# Fitting a minibinder to bacterial chorismate mutase

How does a small helical protein hold on to a surface crowded with charge? At this site on bacterial chorismate mutase, acidic and basic side chains alternate along helices, beside a loop that offers a tyrosine ring and exposed backbone. A binder has to give up contact with water to settle there, and must make good that cost through packing, hydrogen bonds and paired charges.

Target sequence: MAAKKNDKDQHVRELEALRRRIDDLDARLLRLLNERARYSAAIGTLKTEKKLPIYDPDREETIFKRLVELNTGPLSGKAVIRLFERIIDESRLLQKHISLGLEEEVGRL

Starting binder, 89 residues: MSRRERRRARREFRRLLRLILRAARRGDFEGAIDHFEALGEVGVDNLIRRDAREALAALERIKEVPGVDENVRNAARLFQLRIRRRLAE

Predicted structure:
Amino acid sequence: MAAKKNDKDQHVRELEALRRRIDDLDARLLRLLNERARYSAAIGTLKTEKKLPIYDPDREETIFKRLVELNTGPLSGKAVIRLFERIIDESRLLQKHISLGLEEEVGRL
Amino acid sequence: MSRRERRRARREFRRLLRLILRAARRGDFEGAIDHFEALGEVGVDNLIRRDAREALAALERIKEVPGVDENVRNAARLFQLRIRRRLAE
């Protein structure tokens, strides 16, 4: 009875400790994603100035090839690609919104 | 994701492709790009094999529209690459 209760309490503490580590990692990931987004926005400004297309499939493939090569798991290459598709799509939308001045319009409301 | 939600996503994907082709044929390339943005929100993960083959063909027709701009052509190729990766899985 007491031994089983102590095991259960240990598992709960272990789970909570792992969740705290994930929470810390999520904060660091968010910081890195926003840093990446700032560079993507700067690239968007340059693309607008040089009249380059916003969609760049060759660049997307280069990114994926590099990330798959860097990947050590446990995420699969497939999972990495799917995650970065979302990141790139959101970055493209940010580039468009900055180009149109939509952030300034949202700020006036 | 429920079966009903997956069917709705596939239906919306097809609808958006038709809207893109119509916009491209009219020379409304900004409108076509707006529809590609919505297509990205739907995503390619819910396409069954038949729908994927039809989508690849539709995207090819969009690229072949006379006078289509580079951004629309690039968007179409980007989605073709994403779909092909899914089919290879």

Every structure and outcome here is a prediction, and none comes from measurement. Each mutant is built on the working design, meaning the best one so far, and is compared with it.

## The target's loop and flanking helices

Is E37M/N71D predicted to be a gain or a loss for binding? A gain, and both changes enter the working design. In the binder's second helix, Glu37 lies against the target's Leu93 and forms a salt bridge with Lys96. Methionine gives up the bridge but stays against both residues and also reaches the target's Tyr55 and Arg92. A flexible, nonpolar side chain plausibly suits this patch, where even arginine and lysine offer hydrocarbon stems.

In the binder's fourth helix, Asp71 keeps the asparagine's hydrogen bonds to the backbone of the target's Ile54 and Tyr55, and adds packing against Ile54 to that against Pro53. Since the changes arrive together, neither can take sole credit.

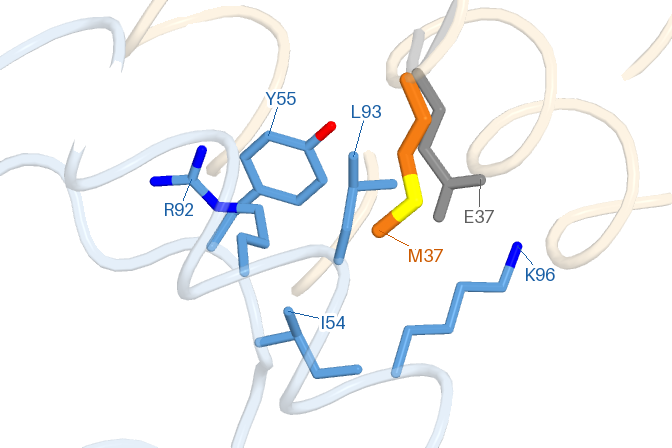
E37M beside the target's Tyr55, Arg92, Leu93 and Lys96, with the old side chain in gray, the new one in orange and target residues in blue. Each close-up shows one of several predicted models, with close polar atoms joined by dashes; the text goes by what most predictions agree on, which may be fewer bonds.

Would R85F/R86K, in the fourth helix, be expected to raise or lower binding? Lower it, most likely by a wide margin. Phe85 still rests against the target's Phe64 and Ile81, but cannot replace the arginine's salt bridges to Glu61 and Glu85. Lys86 keeps a positive charge, yet loses Arg86's bridge to the target's Glu85 and only grazes its Lys78. Some packing by the binder's Met37 and Asp71 goes too. The lost charge pairs are a likely cause, though the share of each change is unknown.

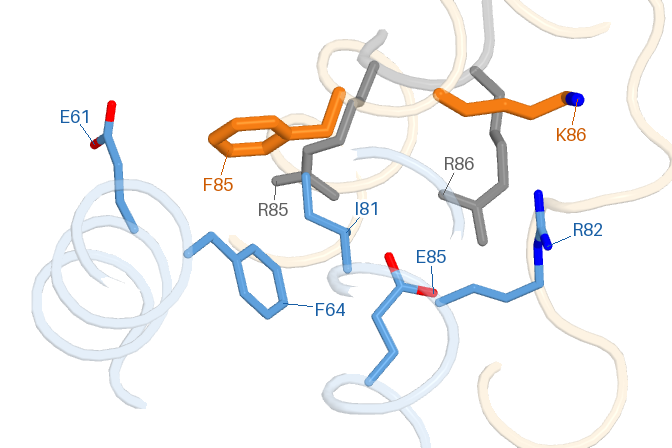
R85F/R86K with the target's Glu61, Phe64, Ile81, Arg82 and Glu85.

How does N74I rate for predicted binding? Very harmful, most likely. Asn74, in the binder's fourth helix, hydrogen bonds to the backbone of the target's Tyr55 while nestling against that residue and Pro57. With isoleucine, the model finds no dependable way to dock the binder. A branched hydrocarbon cannot make the hydrogen bond, and might cover a backbone group while leaving it without a partner.

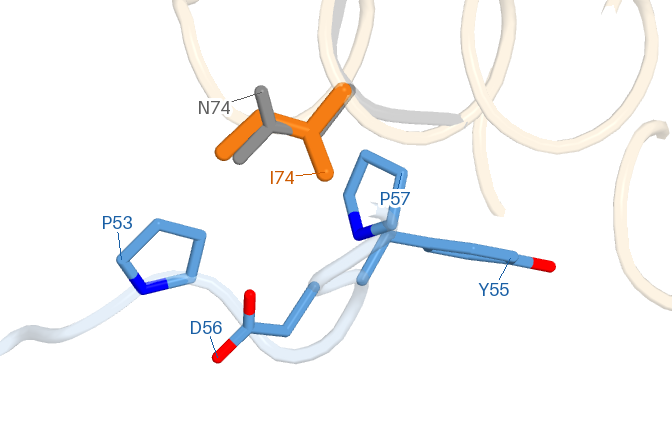
N74I laid onto the earlier design's pose, near the target's Pro53, Tyr55, Asp56 and Pro57.

Would D45Q/N74L be a gain or a loss in the model? A large loss. Asp45, in a binder loop, forms a salt bridge with the target's Arg82, which neutral glutamine cannot do. Leucine at 74 is close to asparagine in shape but lacks the amide that bonds to the target's loop. The mutant has no reliable placement, so its contacts cannot be read. The result fits a need for the amide at 74, but does not reveal what Asp45 is worth alone.

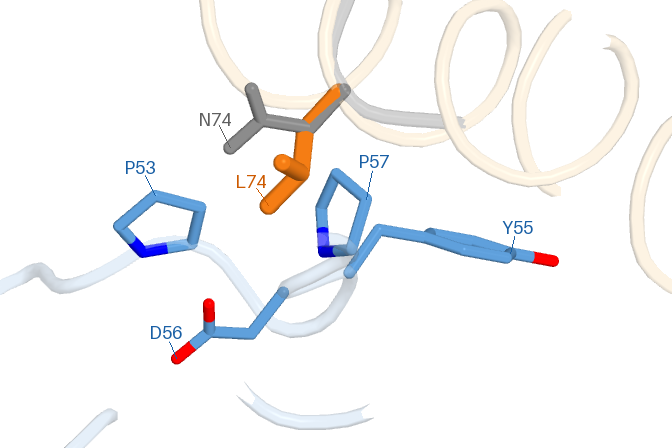
N74L superimposed on the earlier design's pose, with the target's Pro53, Tyr55, Asp56 and Pro57.

Should R82Y raise or lower predicted binding? Lower it, and sharply. From the fourth helix, the binder's Arg82 forms salt bridges with the target's Glu60 and Asp89 and lies against Glu85. Tyrosine removes a like-charge encounter with the target's Arg92, but brings no charge for the acids, and the binding geometry becomes uncertain. This acidic cluster appears to need a positive partner.

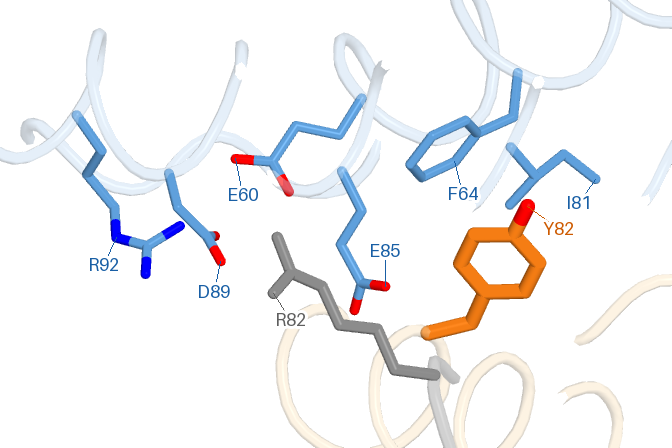
R82Y among the target's Glu60, Glu85, Asp89 and Arg92.

What rating does D34L/N74D earn in the predictions? Severely harmful, most likely. The binder's Asp34, in the second helix, now only brushes the target's Lys96, so leucine has little direct contact to disturb. Aspartate at 74 keeps asparagine's size but trades its hydrogen-bond-donating NH2 for a charged oxygen. No convincing complex emerges. Leu34 may contribute, but the isoleucine, leucine and aspartate tried at 74 all lack a side-chain donor, which suggests that the target's Tyr55 backbone needs one.

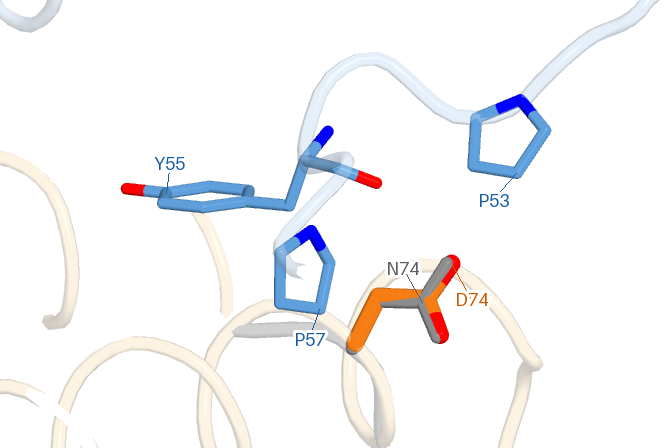
N74D placed on the earlier design's pose, beside the target's Pro53, Tyr55 and Pro57.

## The binder's third and fourth helices

Does D51E/A52K come out as a predicted gain or loss? A gain, and the working design takes both changes. These positions lie in the binder's third helix and have no lasting contact with the target before or after, so contacts do not explain the result. Glutamate generally favors a helix more than aspartate does, and a steadier binder is one possibility.

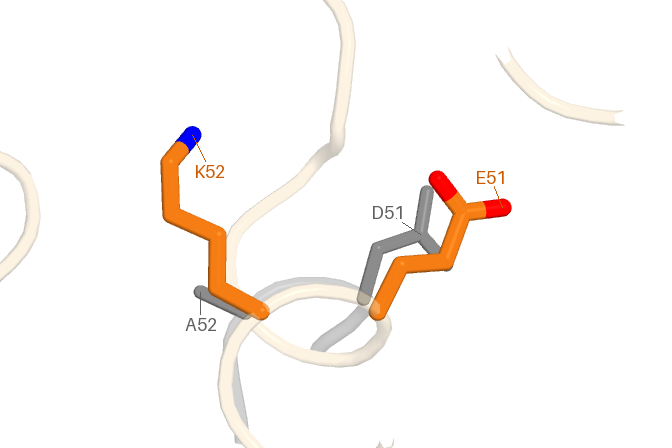
D51E/A52K, with no target residue near enough to be drawn.

Is L81N expected to raise or lower binding? Raise it, most likely, so Asn81 joins the working design. Both the old leucine and the new asparagine sit against the target's Glu61 from the fourth helix. No new hydrogen bond appears to account for the improvement. A polar amide may simply be a better neighbor for a carboxylate that prefers to stay hydrated.

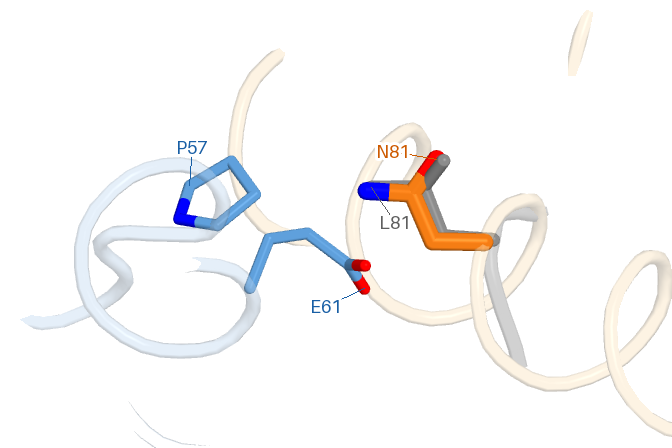
L81N next to the target's Pro57 and Glu61.

How should E30A/R82Q be rated for modelled binding? Strongly harmful, most likely. Alanine at 30, in the second helix, removes a negative charge that sat near the target's Glu103. Gln82 still touches the target's Glu85, but the arginine's salt bridges to Glu60, Glu85 and Asp89 are gone. The binder's Asn81 also leaves Glu61, while its Leu78 picks up contact with the target's Arg92. Read alongside R82Y, this points to the missing positive charge, although the effect of Ala30 is not isolated.

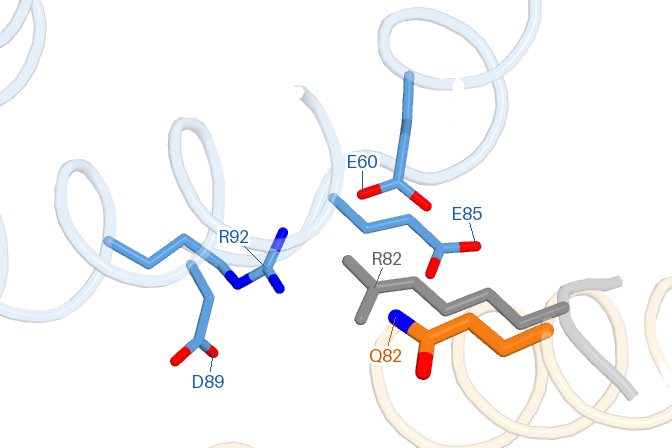
R82Q facing the target's Glu60, Glu85, Asp89 and Arg92.

## The face of the second helix

Would I33Y count as a gain or a loss for computed binding? A heavy loss. The binder's Ile33 leans on the target's Tyr55. Tyrosine keeps that contact and extends to Lys96, and the binder's Glu30 gains a salt bridge to the same lysine. These added contacts do not explain the decline. Perhaps a large ring with a polar tip fits this spot less well than compact isoleucine.

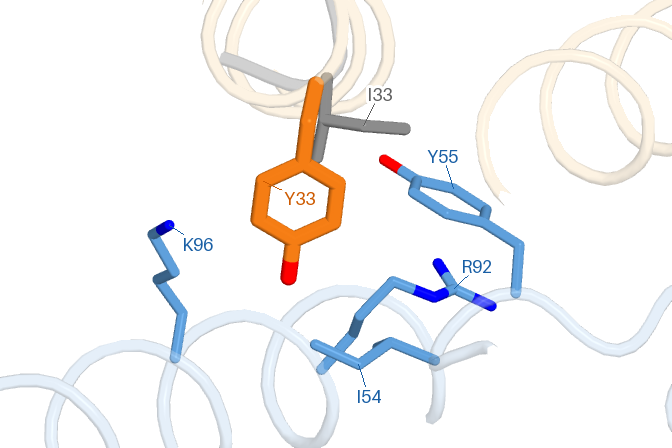
I33Y with the target's Ile54, Tyr55, Arg92 and Lys96.

Would D34Q be expected to raise or lower binding? Neither; it would likely leave binding about unchanged, and the working design keeps Asp34. The aspartate's faint contact with the target's Lys96 disappears, and the binder's Glu30 pairs with the lysine instead. Position 34 seems too peripheral for its charge to matter much.

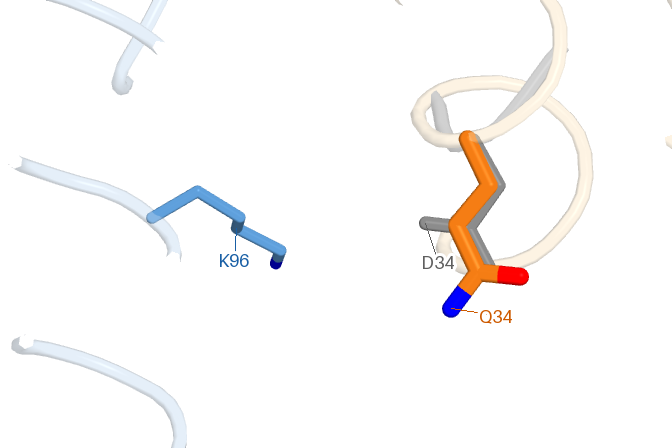
D34Q near the target's Lys96.

How does the model rate G40L? Very harmful, most likely. The binder's Gly40 makes a backbone hydrogen bond to the target's Arg86. Leucine loses it and presses a nonpolar side chain against the target's Asp89. Farther off, the binder's Asp71 loses its packing on Ile54, and Leu78 shifts from the target's Pro57 to Tyr55. Glycine probably allows a close approach that a bulky side chain prevents.

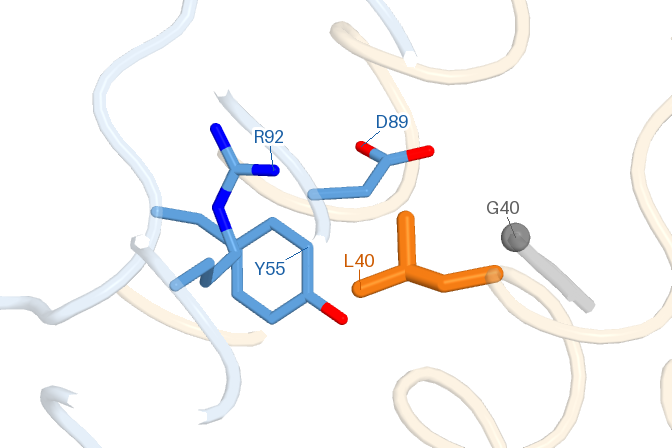
G40L beside the target's Tyr55, Asp89 and Arg92.

## The surroundings of the target's Tyr55 and Lys96

Is D71W/L78K, in the fourth helix, a predicted gain or loss? A large loss. Asp71 grips the backbone of the target's loop, whereas Trp71 ends up against the target's Arg92 and Lys96, hydrogen bonded to the Arg92 backbone. Leu78 covers the target's Pro57 and Glu60. Lys78 keeps Glu60, trades Pro57 for Tyr55 and forms a salt bridge with Asp89.

Meanwhile the binder's Ile33, Phe36 and Met37 all lose hold of Tyr55. The binder appears to have been reseated, and its new bonds seem not to repay the broken ones. Either change could be responsible.

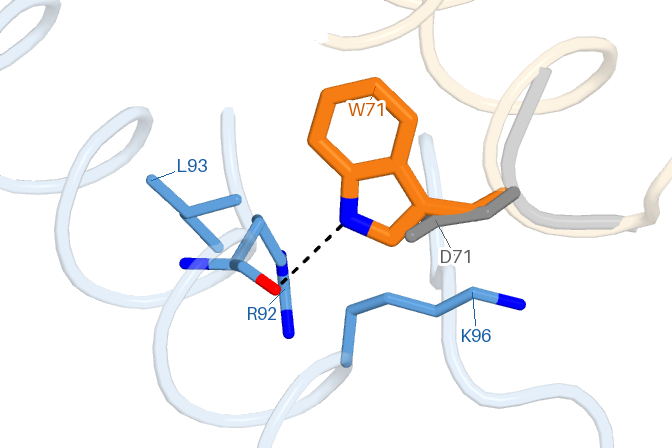
D71W with the old binder laid onto the new pose, beside the target's Arg92, Leu93 and Lys96.

Should D34E raise or lower binding, by prediction? Neither, most likely, and it is not carried forward. Despite its longer reach, glutamate makes no stable contact with the target, and the binder's Glu30 again takes up the target's Lys96. With glutamine and glutamate both about level with aspartate, position 34 looks tolerant of polar residues, charged or not.

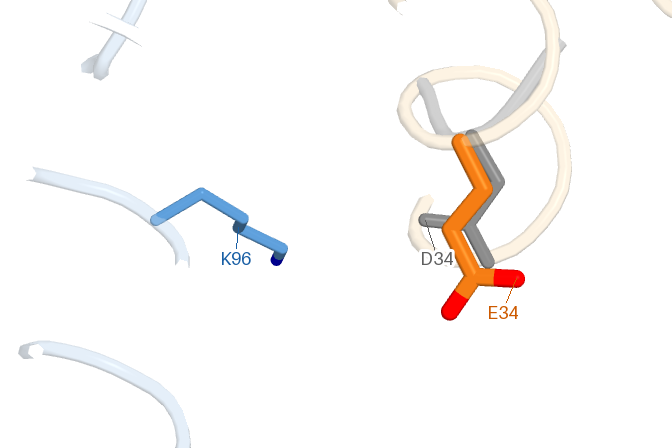
D34E and the target's Lys96.

How does E70L/A75W, also in the fourth helix, rate for expected binding? Badly harmful, most likely. Leu70 touches the target's Pro53 just as the glutamate does. Trp75 keeps alanine's contact with the target's Tyr55 and adds a hydrogen bond to it. However, the binder's Phe36 and Met37 lose Tyr55, and Met37 also loses Arg92. The large indole may crowd out these neighbors, though Leu70 could carry part of the cost.

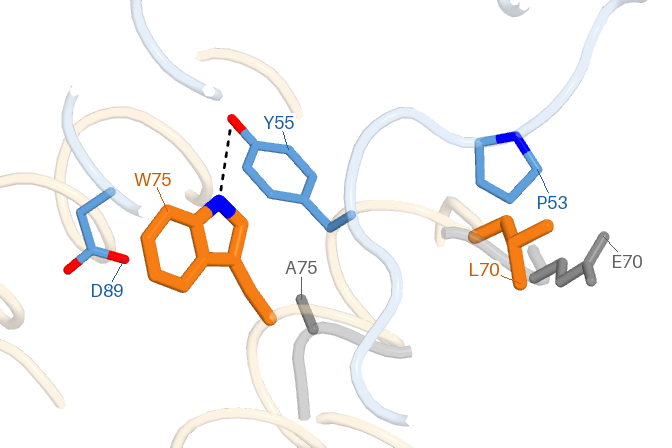
A75W/E70L with the target's Pro53, Tyr55 and Asp89.

## The prolines on either side of Tyr55

Does the model make L78G a gain or a loss? A loss. The binder's Leu78 packs against the target's Pro57 and Glu60, while glycine retains only a glancing contact with Pro57. Removing the side chain gives up nonpolar contact, and glycine's flexibility may also loosen the fourth helix.

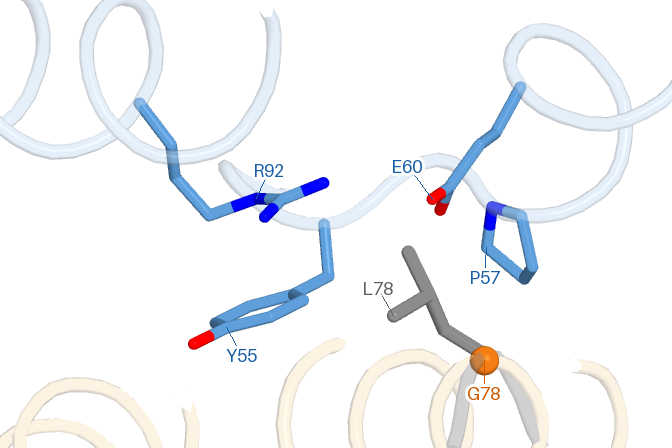
L78G near the target's Tyr55, Pro57, Glu60 and Arg92.

Is E70Y expected to raise or lower binding? Lower it, most likely. Aromatic rings often stack well on proline, but the binder's Tyr70 merely keeps the contact with the target's Pro53 that glutamate already has. The contacts give no clear reason for the drop. Both tyrosine and the earlier leucine remove a negative charge near the start of a helix, where such a charge can be stabilizing.

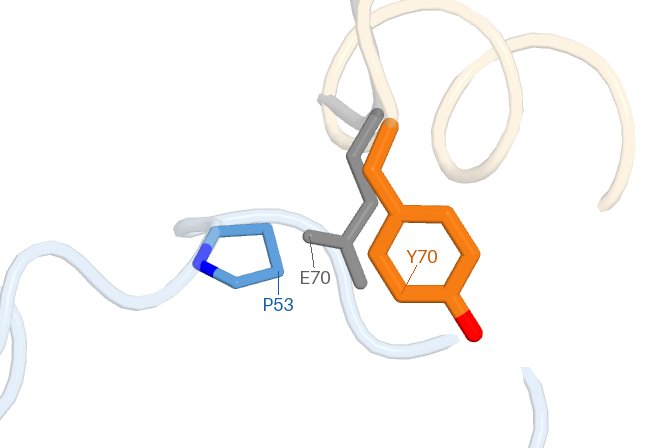
E70Y against the target's Pro53.

## What this target wants from a binder

The best design carries E37M/N71D/D51E/A52K/L81N. It is predicted to bind far better than the starting design, with a confidently modelled interface.

Final sequence: MSRRERRRARREFRRLLRLILRAARRGDFEGAIDHFMALGEVGVDNLIRREKREALAALERIKEVPGVDEDVRNAARLFQNRIRRRLAE

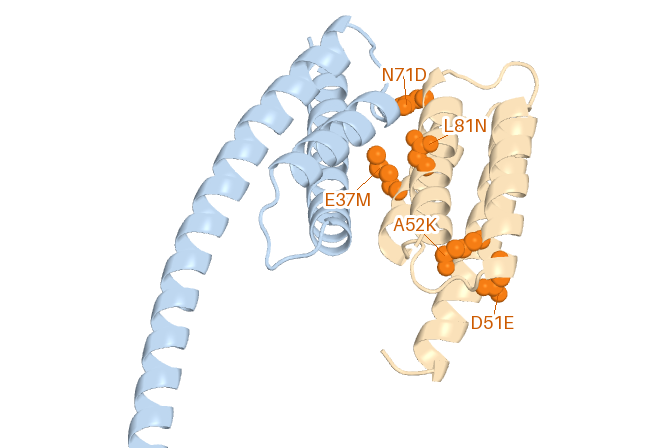
The whole final complex, with the target in pale blue, the binder in pale orange and side chains that differ from the start as orange spheres.

At the target's loop, the predictions favor backbone hydrogen bonding surrounded by snug packing. On the binder, that means an amide at 74 and a small polar residue at 71, aspartate in the best design. The binder's Ile33, Phe36, Met37 and Ala75 gather around the target's Tyr55, while Leu78 covers Pro57 and Gly40 leaves room for a close approach.

Along the target's helices, they favor arginine at binder position 82, facing Glu60, Glu85 and Asp89. The binder's Arg85 and Arg86, tested only as a pair, also look worth keeping. Beside the target's Glu61, asparagine at binder position 81 is preferred to leucine. Position 34 accepts the polar alternatives tried, and the benefit from Glu51 and Lys52 remains unexplained.

The predictions argue against removing the donor at 74, the charge at 82 or the side chain at 78, and against tyrosine at 33 or 70 and leucine at 40. Tryptophan at 71 or 75 is suspect too, though each came with another change. On this surface, an added contact is a poor bargain if it displaces the ones that seat the binder.